Interviewer: The target is a GNAT family N-acetyltransferase: MTDSEIRFRVAGSEDAAAVAELHSDSWRRHYRGAYADAFLDDESPQYLGTLWAKRLAAREGTVTTLAEYDGQLVGLAHVMFGADPEYGALVDNLHVRAPLKRQGIGTRLLARAAATVEDSGIYLWVLEQNTAAQAFYAARGGIQGERTNVPPPGGEPRRLNGQPACLRYYWPDPATLTASIKAYDA

The starting design is a 63-residue minibinder: KKFTPEEKEIFVQYFKIFGGTKALKKLNFDVKEFKKFSPKEKEEYLKKNADKKGKEYFDEYTL

Modelled complex:
């Protein structure tokens, strides 16, 4: 698969079901140990279906970038502008379908998320257990910040497995990430 | 609805993760006053006001 075969676009309301499916698949693969199995397996498809229907029906202050290969959704990144007065915009979700994780799609999604932000930094939270994602962000200049407990999905403690932790990664100057867009597009 | 002390702590935790001007406006909190608060004052303000809008906030945000 070459870079010219991967297409990026902004999500609309018609994409809610496909985005929810990708997000749910990523959770079931990567959030084991942090979220309760029953939540991941039995509840998360409907939970995320409802969440994305709302998010994509009312997109003010956000943008969702999709990556497609051969007409199929293979990645997403959701940005919430003005999420933190110190750290800037939150990259709320960055997910790439498992078979394609090594094709540079994550890097391009992160760079495109960074490109949507003006006059501020960007940041995200990554599960402490997800050492691969931490290495990915660090390799792209992300600064490891605060460690804190993962909030329960929907405010319901039963949806957590124990007291999992997450780590802030941040980029005070997102321009360091956007250089990759020029390299790919050139 | 009155939140339990645990639910108030979860609401504060959510703001730490997902807080900001958009969230404050969505919850009809006073953005200008909130920005003047120290970190401790922000926590106390959130706990004091958690009962008003907390459940709607939980439903719209996730890690």

How does it sit?

Designer: The binder's first helix lies along the target's proline-rich loop, Val150 to Gly155, and reaches target Trp125 and Glu146. Its tail, Tyr61 to Leu63, rests against target Met80, Trp27, Leu51 and Trp125. Every structure and outcome here is a computed prediction, with nothing measured in a lab.

Interviewer: Each variant changes the template, the best binder so far. In Gln13Asp/Thr62Phe, the glutamine hydrogen-bonds to the backbone of target Asn149 and Val150, and the threonine contacts Trp27 and Leu51. Gain or loss?

Designer: A large predicted loss, with no reliable placement on the target. Aspartate may be too short for those bonds, or phenylalanine too bulky.

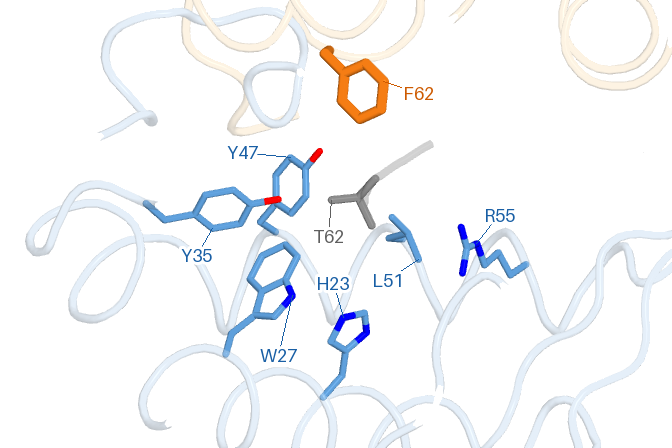
Thr62Phe overlaid on the template's pose near target Trp27 and Leu51, with the old side chain gray, the new orange and target residues blue. Dashes in these pictures mark polar contacts in a single prediction; the text counts only contacts that most of the models share.

Interviewer: Lys16 forms a salt bridge with target Glu146, and Leu63 contacts Trp125, Val150 and Cys166. How does Lys16Arg/Leu63Ile rank against the template?

Designer: They look equivalent in prediction, so the template stays. Arginine only grazes Glu146, while isoleucine meets target Trp125 and Pro151, perhaps preserving enough hydrophobic contact.

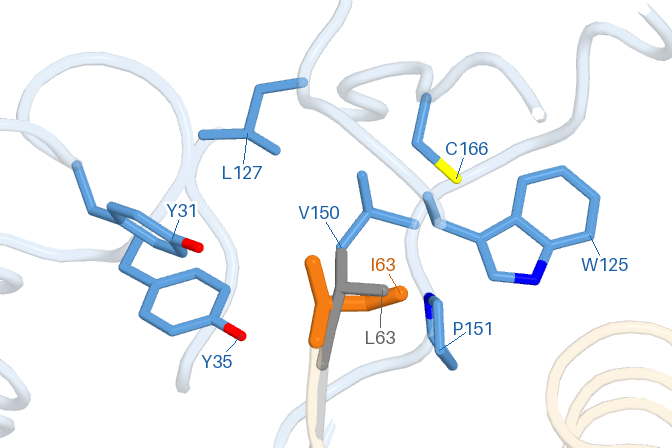
Leu63Ile beside target Trp125, Val150 and Pro151.

Interviewer: Phe37Leu/Leu63Phe replaces that leucine and a phenylalanine with no lasting target contact. Is binding lost?

Designer: No, it's predicted to improve, and this becomes the template. Phe63 lies against target Tyr31, Trp125, Leu127, Val150, Pro151 and Cys166, with a backbone hydrogen bond to Tyr31. The ring probably fills this hydrophobic pocket better, though Leu37, still out of contact, could contribute.

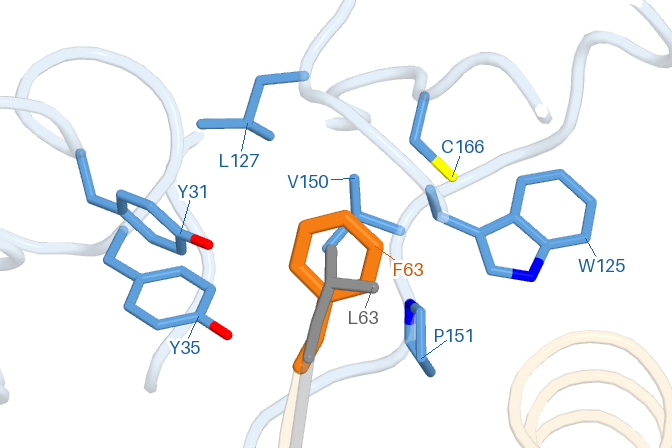
Leu63Phe among target Tyr31, Trp125, Leu127 and Val150.

Interviewer: Lys16Tyr/Tyr61Glu alters the lysine paired with target Glu146 and the tyrosine on Met80. Gain or loss?

Designer: Seemingly a heavy loss: the model finds no dependable pose. Removing the salt bridge or putting a charge beside methionine could each be responsible.

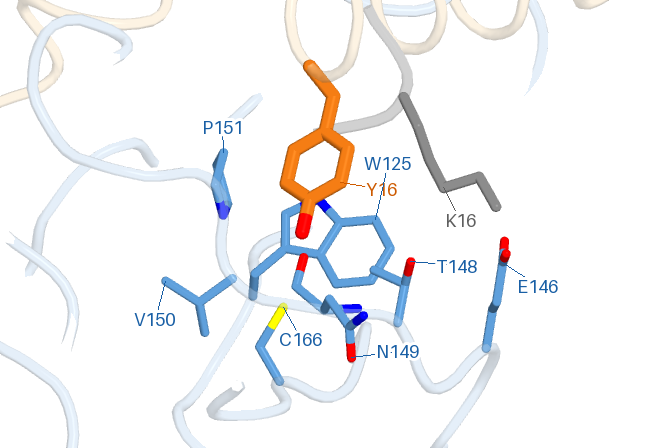
Lys16Tyr overlaid on the template's pose near target Trp125 and Glu146.

Interviewer: Ile10 contacts target Pro152, Gly155 and Pro157; Tyr14 rests on Pro151 and hydrogen-bonds to that loop's backbone. Which is stronger, Ile10Met/Tyr14Ile or the template?

Designer: The template, by a wide predicted margin. Met10 keeps only target Pro152. Ile14 still meets Pro151 but has no hydroxyl, and the hydrogen bonds disappear. Both changes plausibly loosen the hold on this loop.

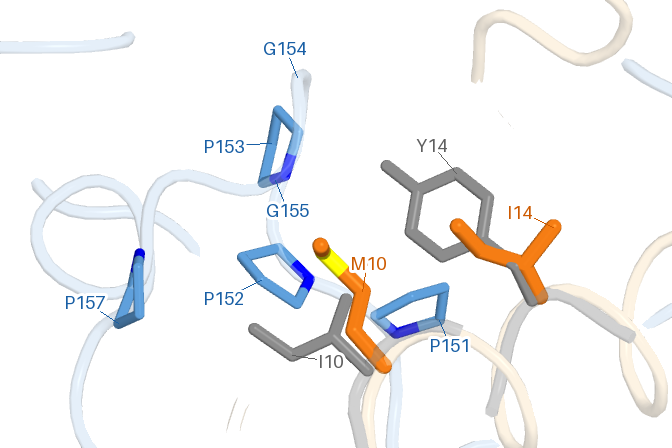
Ile10Met/Tyr14Ile along target Pro151 to Pro157.

Interviewer: Lys35 brushes target Pro85, and Phe58 covers Gly154 and Gly155. Is binding lost with Lys35Tyr/Phe58Gln?

Designer: Yes, predicted binding falls sharply, leaving no trustworthy pose. Glutamine may cover the exposed glycine backbone poorly, but the tyrosine could equally be at fault.

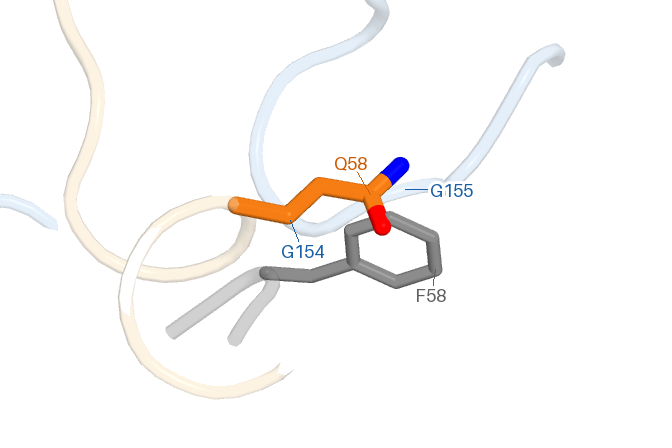
Phe58Gln beside target Gly154 and Gly155.

Interviewer: Ile17Glu/Lys35Arg changes that lysine and an isoleucine nestled against target Trp125 and Pro151. Gain or loss?

Designer: A large loss in the model, which cannot place the binder with confidence. Burying a carboxylate between two rings seems the likelier cause, although the changes come together.

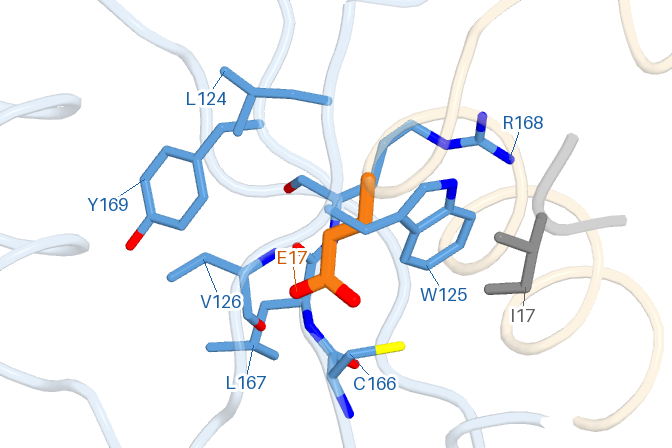
Ile17Glu overlaid on the template's pose near target Trp125 and Arg168.

Interviewer: Lys16 holds its salt bridge, and Gly19 skims target Ala83, Asp84 and Tyr123. Rank Lys16Asn/Gly19Ile against the template.

Designer: The template is predicted to bind far more strongly; the variant's placement is uncertain. Asparagine cannot form the salt bridge, and isoleucine may strain the turn after the binder's first helix.

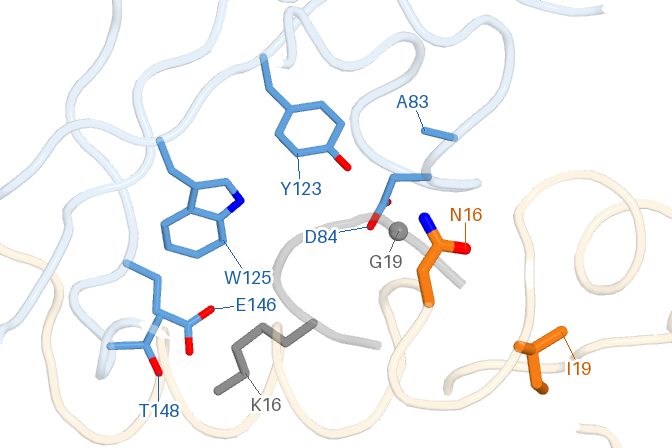
Lys16Asn/Gly19Ile overlaid on the template's pose near target Ala83, Tyr123 and Glu146.

Interviewer: Tyr61 sits on target Met80, and Phe63 in its pocket. Is binding lost with Tyr61Ile/Phe63Met?

Designer: Yes, it's predicted to decline. Ile61 keeps target Met80, but Met63 no longer packs against Tyr31, Trp125 or Leu127, suggesting that a flexible chain fills the pocket less well than a ring.

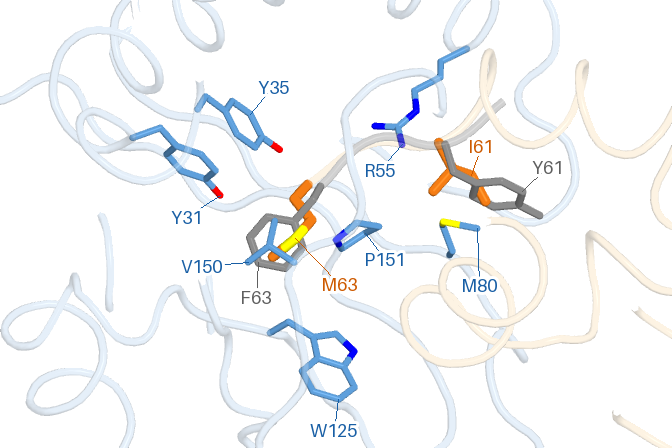
Tyr61Ile/Phe63Met near target Met80, Tyr31 and Trp125.

Interviewer: Asn28Gly/Phe29Met changes two loop residues with no consistent target contact. Gain or loss?

Designer: A predicted gain, and both changes enter the template. Neither new residue engages the target, so contacts don't explain it; the binder's own loop may settle more easily.

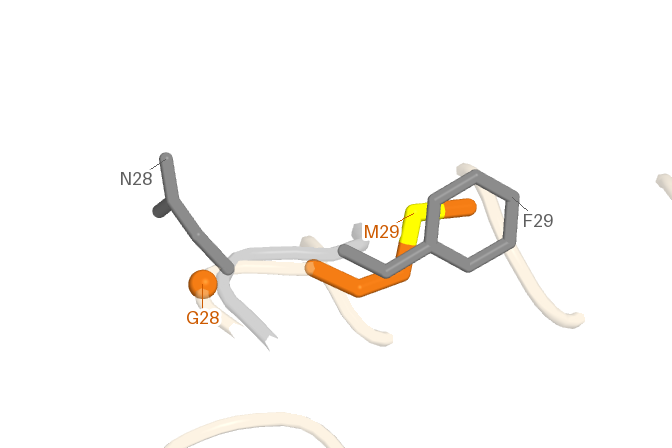
Asn28Gly/Phe29Met, with no target residue close enough to draw.

Interviewer: Lys53, in the fourth helix, also lacks a stable target contact. Which is stronger, Lys53Met or the template?

Designer: The variant appears stronger in prediction and becomes the template. Met53 stays off the target, but binder Ile17 gains a backbone hydrogen bond to target Tyr123, and binder Phe18 reaches Pro151. The methionine may help seat the first helix indirectly.

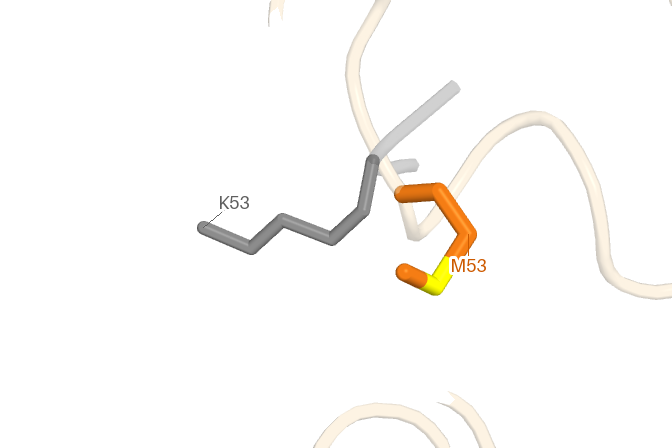
Lys53Met, with no target residue within drawing range.

Interviewer: Glu6 grazes target Pro157, and Asp59 grazes Leu51 and Gly154. Is binding lost with Glu6Leu/Asp59Asn?

Designer: No, predicted binding is preserved, and the template stays. Both replacements remain at the fringe, where these charges seem to matter little.

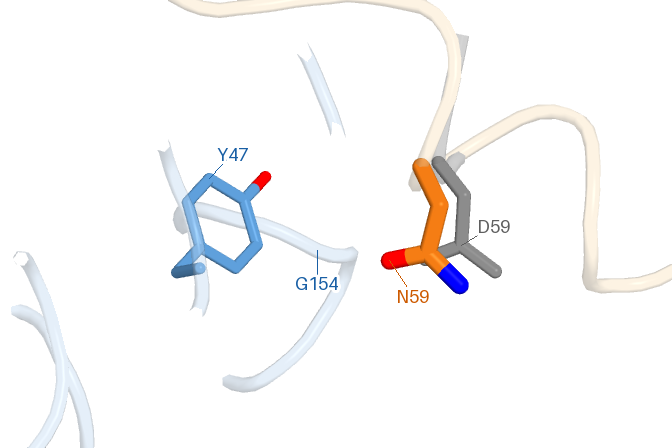
Asp59Asn near target Tyr47 and Gly154.

Interviewer: Thr21 hydrogen-bonds to the backbone of target Gly82 and Ala83, while binder Lys55 has no regular partner. Is Thr21Ser/Lys55Glu a gain or a loss?

Designer: Seemingly neither; a predicted wash, so it isn't kept. Serine makes the same bonds, suggesting threonine's methyl is dispensable, and Glu55 stays clear of the target.

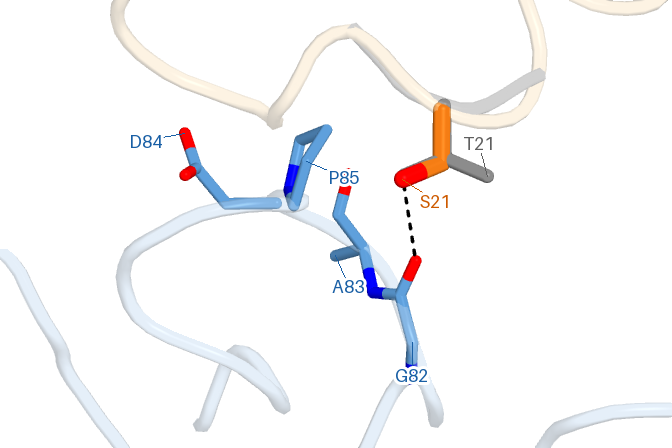
Thr21Ser beside target Gly82 and Ala83.

Interviewer: Asp59 only skirts target Leu51 and Gly154. Rank Asp59Glu against the template.

Designer: They look equivalent in the model, and the template stands. The longer glutamate forms a salt bridge with target Lys54, but an exposed ion pair competes with water and may add little.

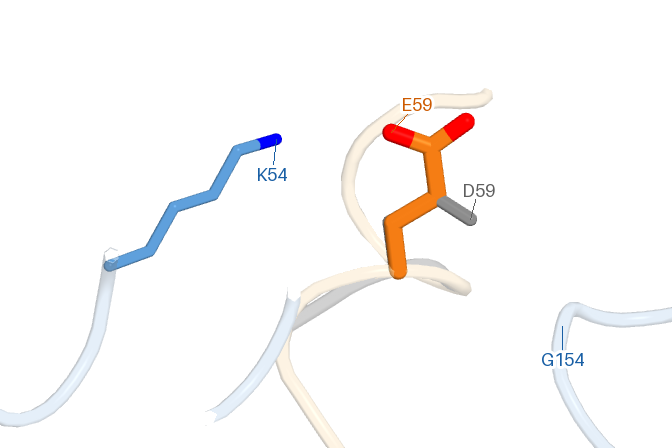
Asp59Glu near target Lys54 and Gly154.

Interviewer: Binder Val31 rests on target Pro85, and Thr62 on Trp27 and Leu51. Is binding lost with Val31Glu/Thr62Phe?

Designer: Yes, predicted binding declines. Glu31 still meets target Pro85, and Phe62 reaches His23, Leu48, Leu51, Trp52, Arg55 and Asn93. However, binder Gln13 loses its bond to target Asn149, and binder Phe63 leaves Pro151. The ring may displace its neighbours. Both variants carrying it do worse, though neither isolates it.

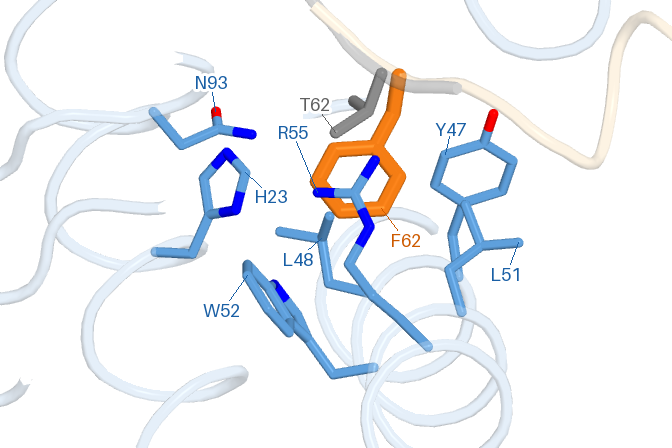
Thr62Phe among target His23, Leu51, Trp52 and Arg55.

Interviewer: Ile17 lies against target Trp125 and Pro151, and Glu60 brushes Arg55 and Met80. Is Ile17Leu/Glu60Asp a gain or a loss?

Designer: Neither, by prediction, so the template remains. Leucine keeps the packing and backbone bonds and adds target Thr148, so a similar hydrophobe seems acceptable. Asp60 pairs with target Lys54, to no evident benefit.

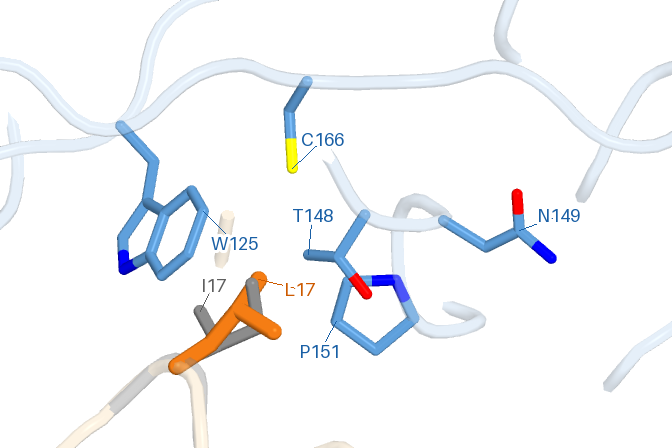
Ile17Leu beside target Trp125, Thr148 and Pro151.

Interviewer: Lys16 contacts target Trp125, Glu146 and Thr148, and Phe58 covers Gly154 and Gly155. Which is stronger, Lys16Met/Phe58Ala or the template?

Designer: The template is predicted to bind more strongly. Methionine loses the salt bridge and makes only glancing contact, while alanine reaches just target Gly154. Either could account for the drop.

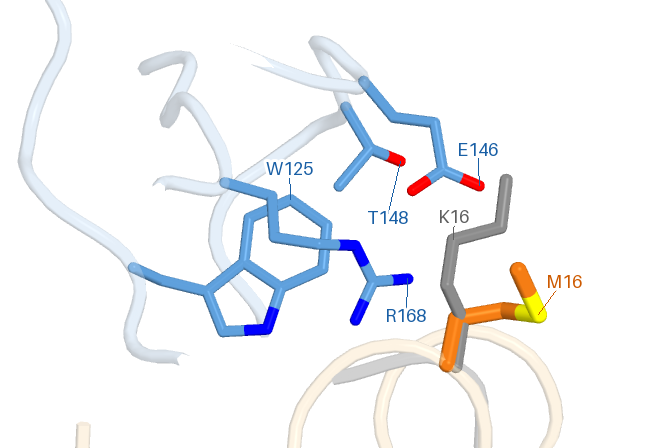
Lys16Met near target Trp125, Glu146 and Arg168.

Interviewer: Glu6Arg/Phe58Lys changes the glutamate at the edge of target Pro157 and that same phenylalanine. Is binding lost?

Designer: No, it's preserved in the model, and the template is unchanged. Arg6 stays peripheral, and Lys58 covers both target glycines, perhaps with its long hydrocarbon stem. A ring apparently isn't essential there.

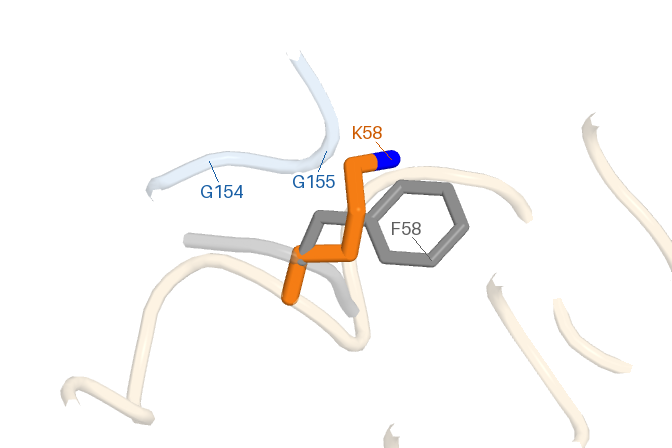
Phe58Lys against target Gly154 and Gly155.

Interviewer: Which design is best overall?

Designer: The one carrying Asn28Gly/Phe29Met/Phe37Leu/Lys53Met/Leu63Phe, predicted to bind far better than the start, with a confidently modelled interface: KKFTPEEKEIFVQYFKIFGGTKALKKLGMDVKEFKKLSPKEKEEYLKKNADKMGKEYFDEYTF

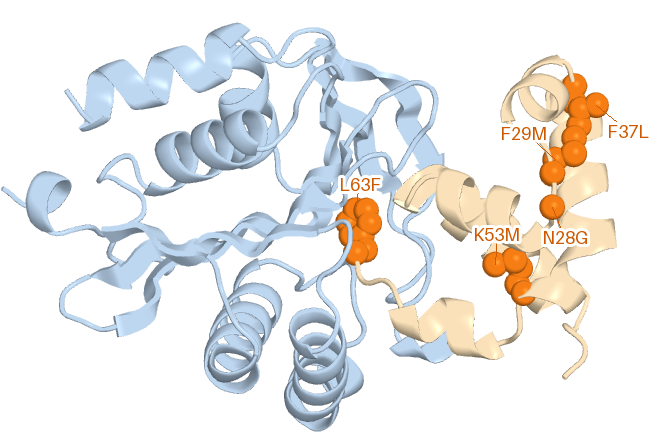
The final complex, with the target pale blue, the binder pale orange and the side chains that differ from the start as orange spheres.

Interviewer: What does this target want from a binder?

Designer: The predictions favor a first helix fitted to the target's proline-rich loop: Ile10 for packing, Gln13 and Tyr14 for hydrogen bonds to its backbone, and isoleucine or leucine at 17 against target Trp125 and Pro151. They favor a positive residue at binder position 16 near target Glu146, glycine at 19, and a small hydroxyl residue at 21.

At the binder's other end, they favor phenylalanine or lysine at 58 over the target's glycines, Tyr61 on target Met80, a compact Thr62, and Phe63 in the hydrophobic pocket. Changes away from the interface can help too, as Lys53Met suggests.

They disfavor charge at 17 or 61, an uncharged 16 and bulk at 19 or 62, though all these lessons come from paired changes. New salt bridges at the rim bring no predicted gain.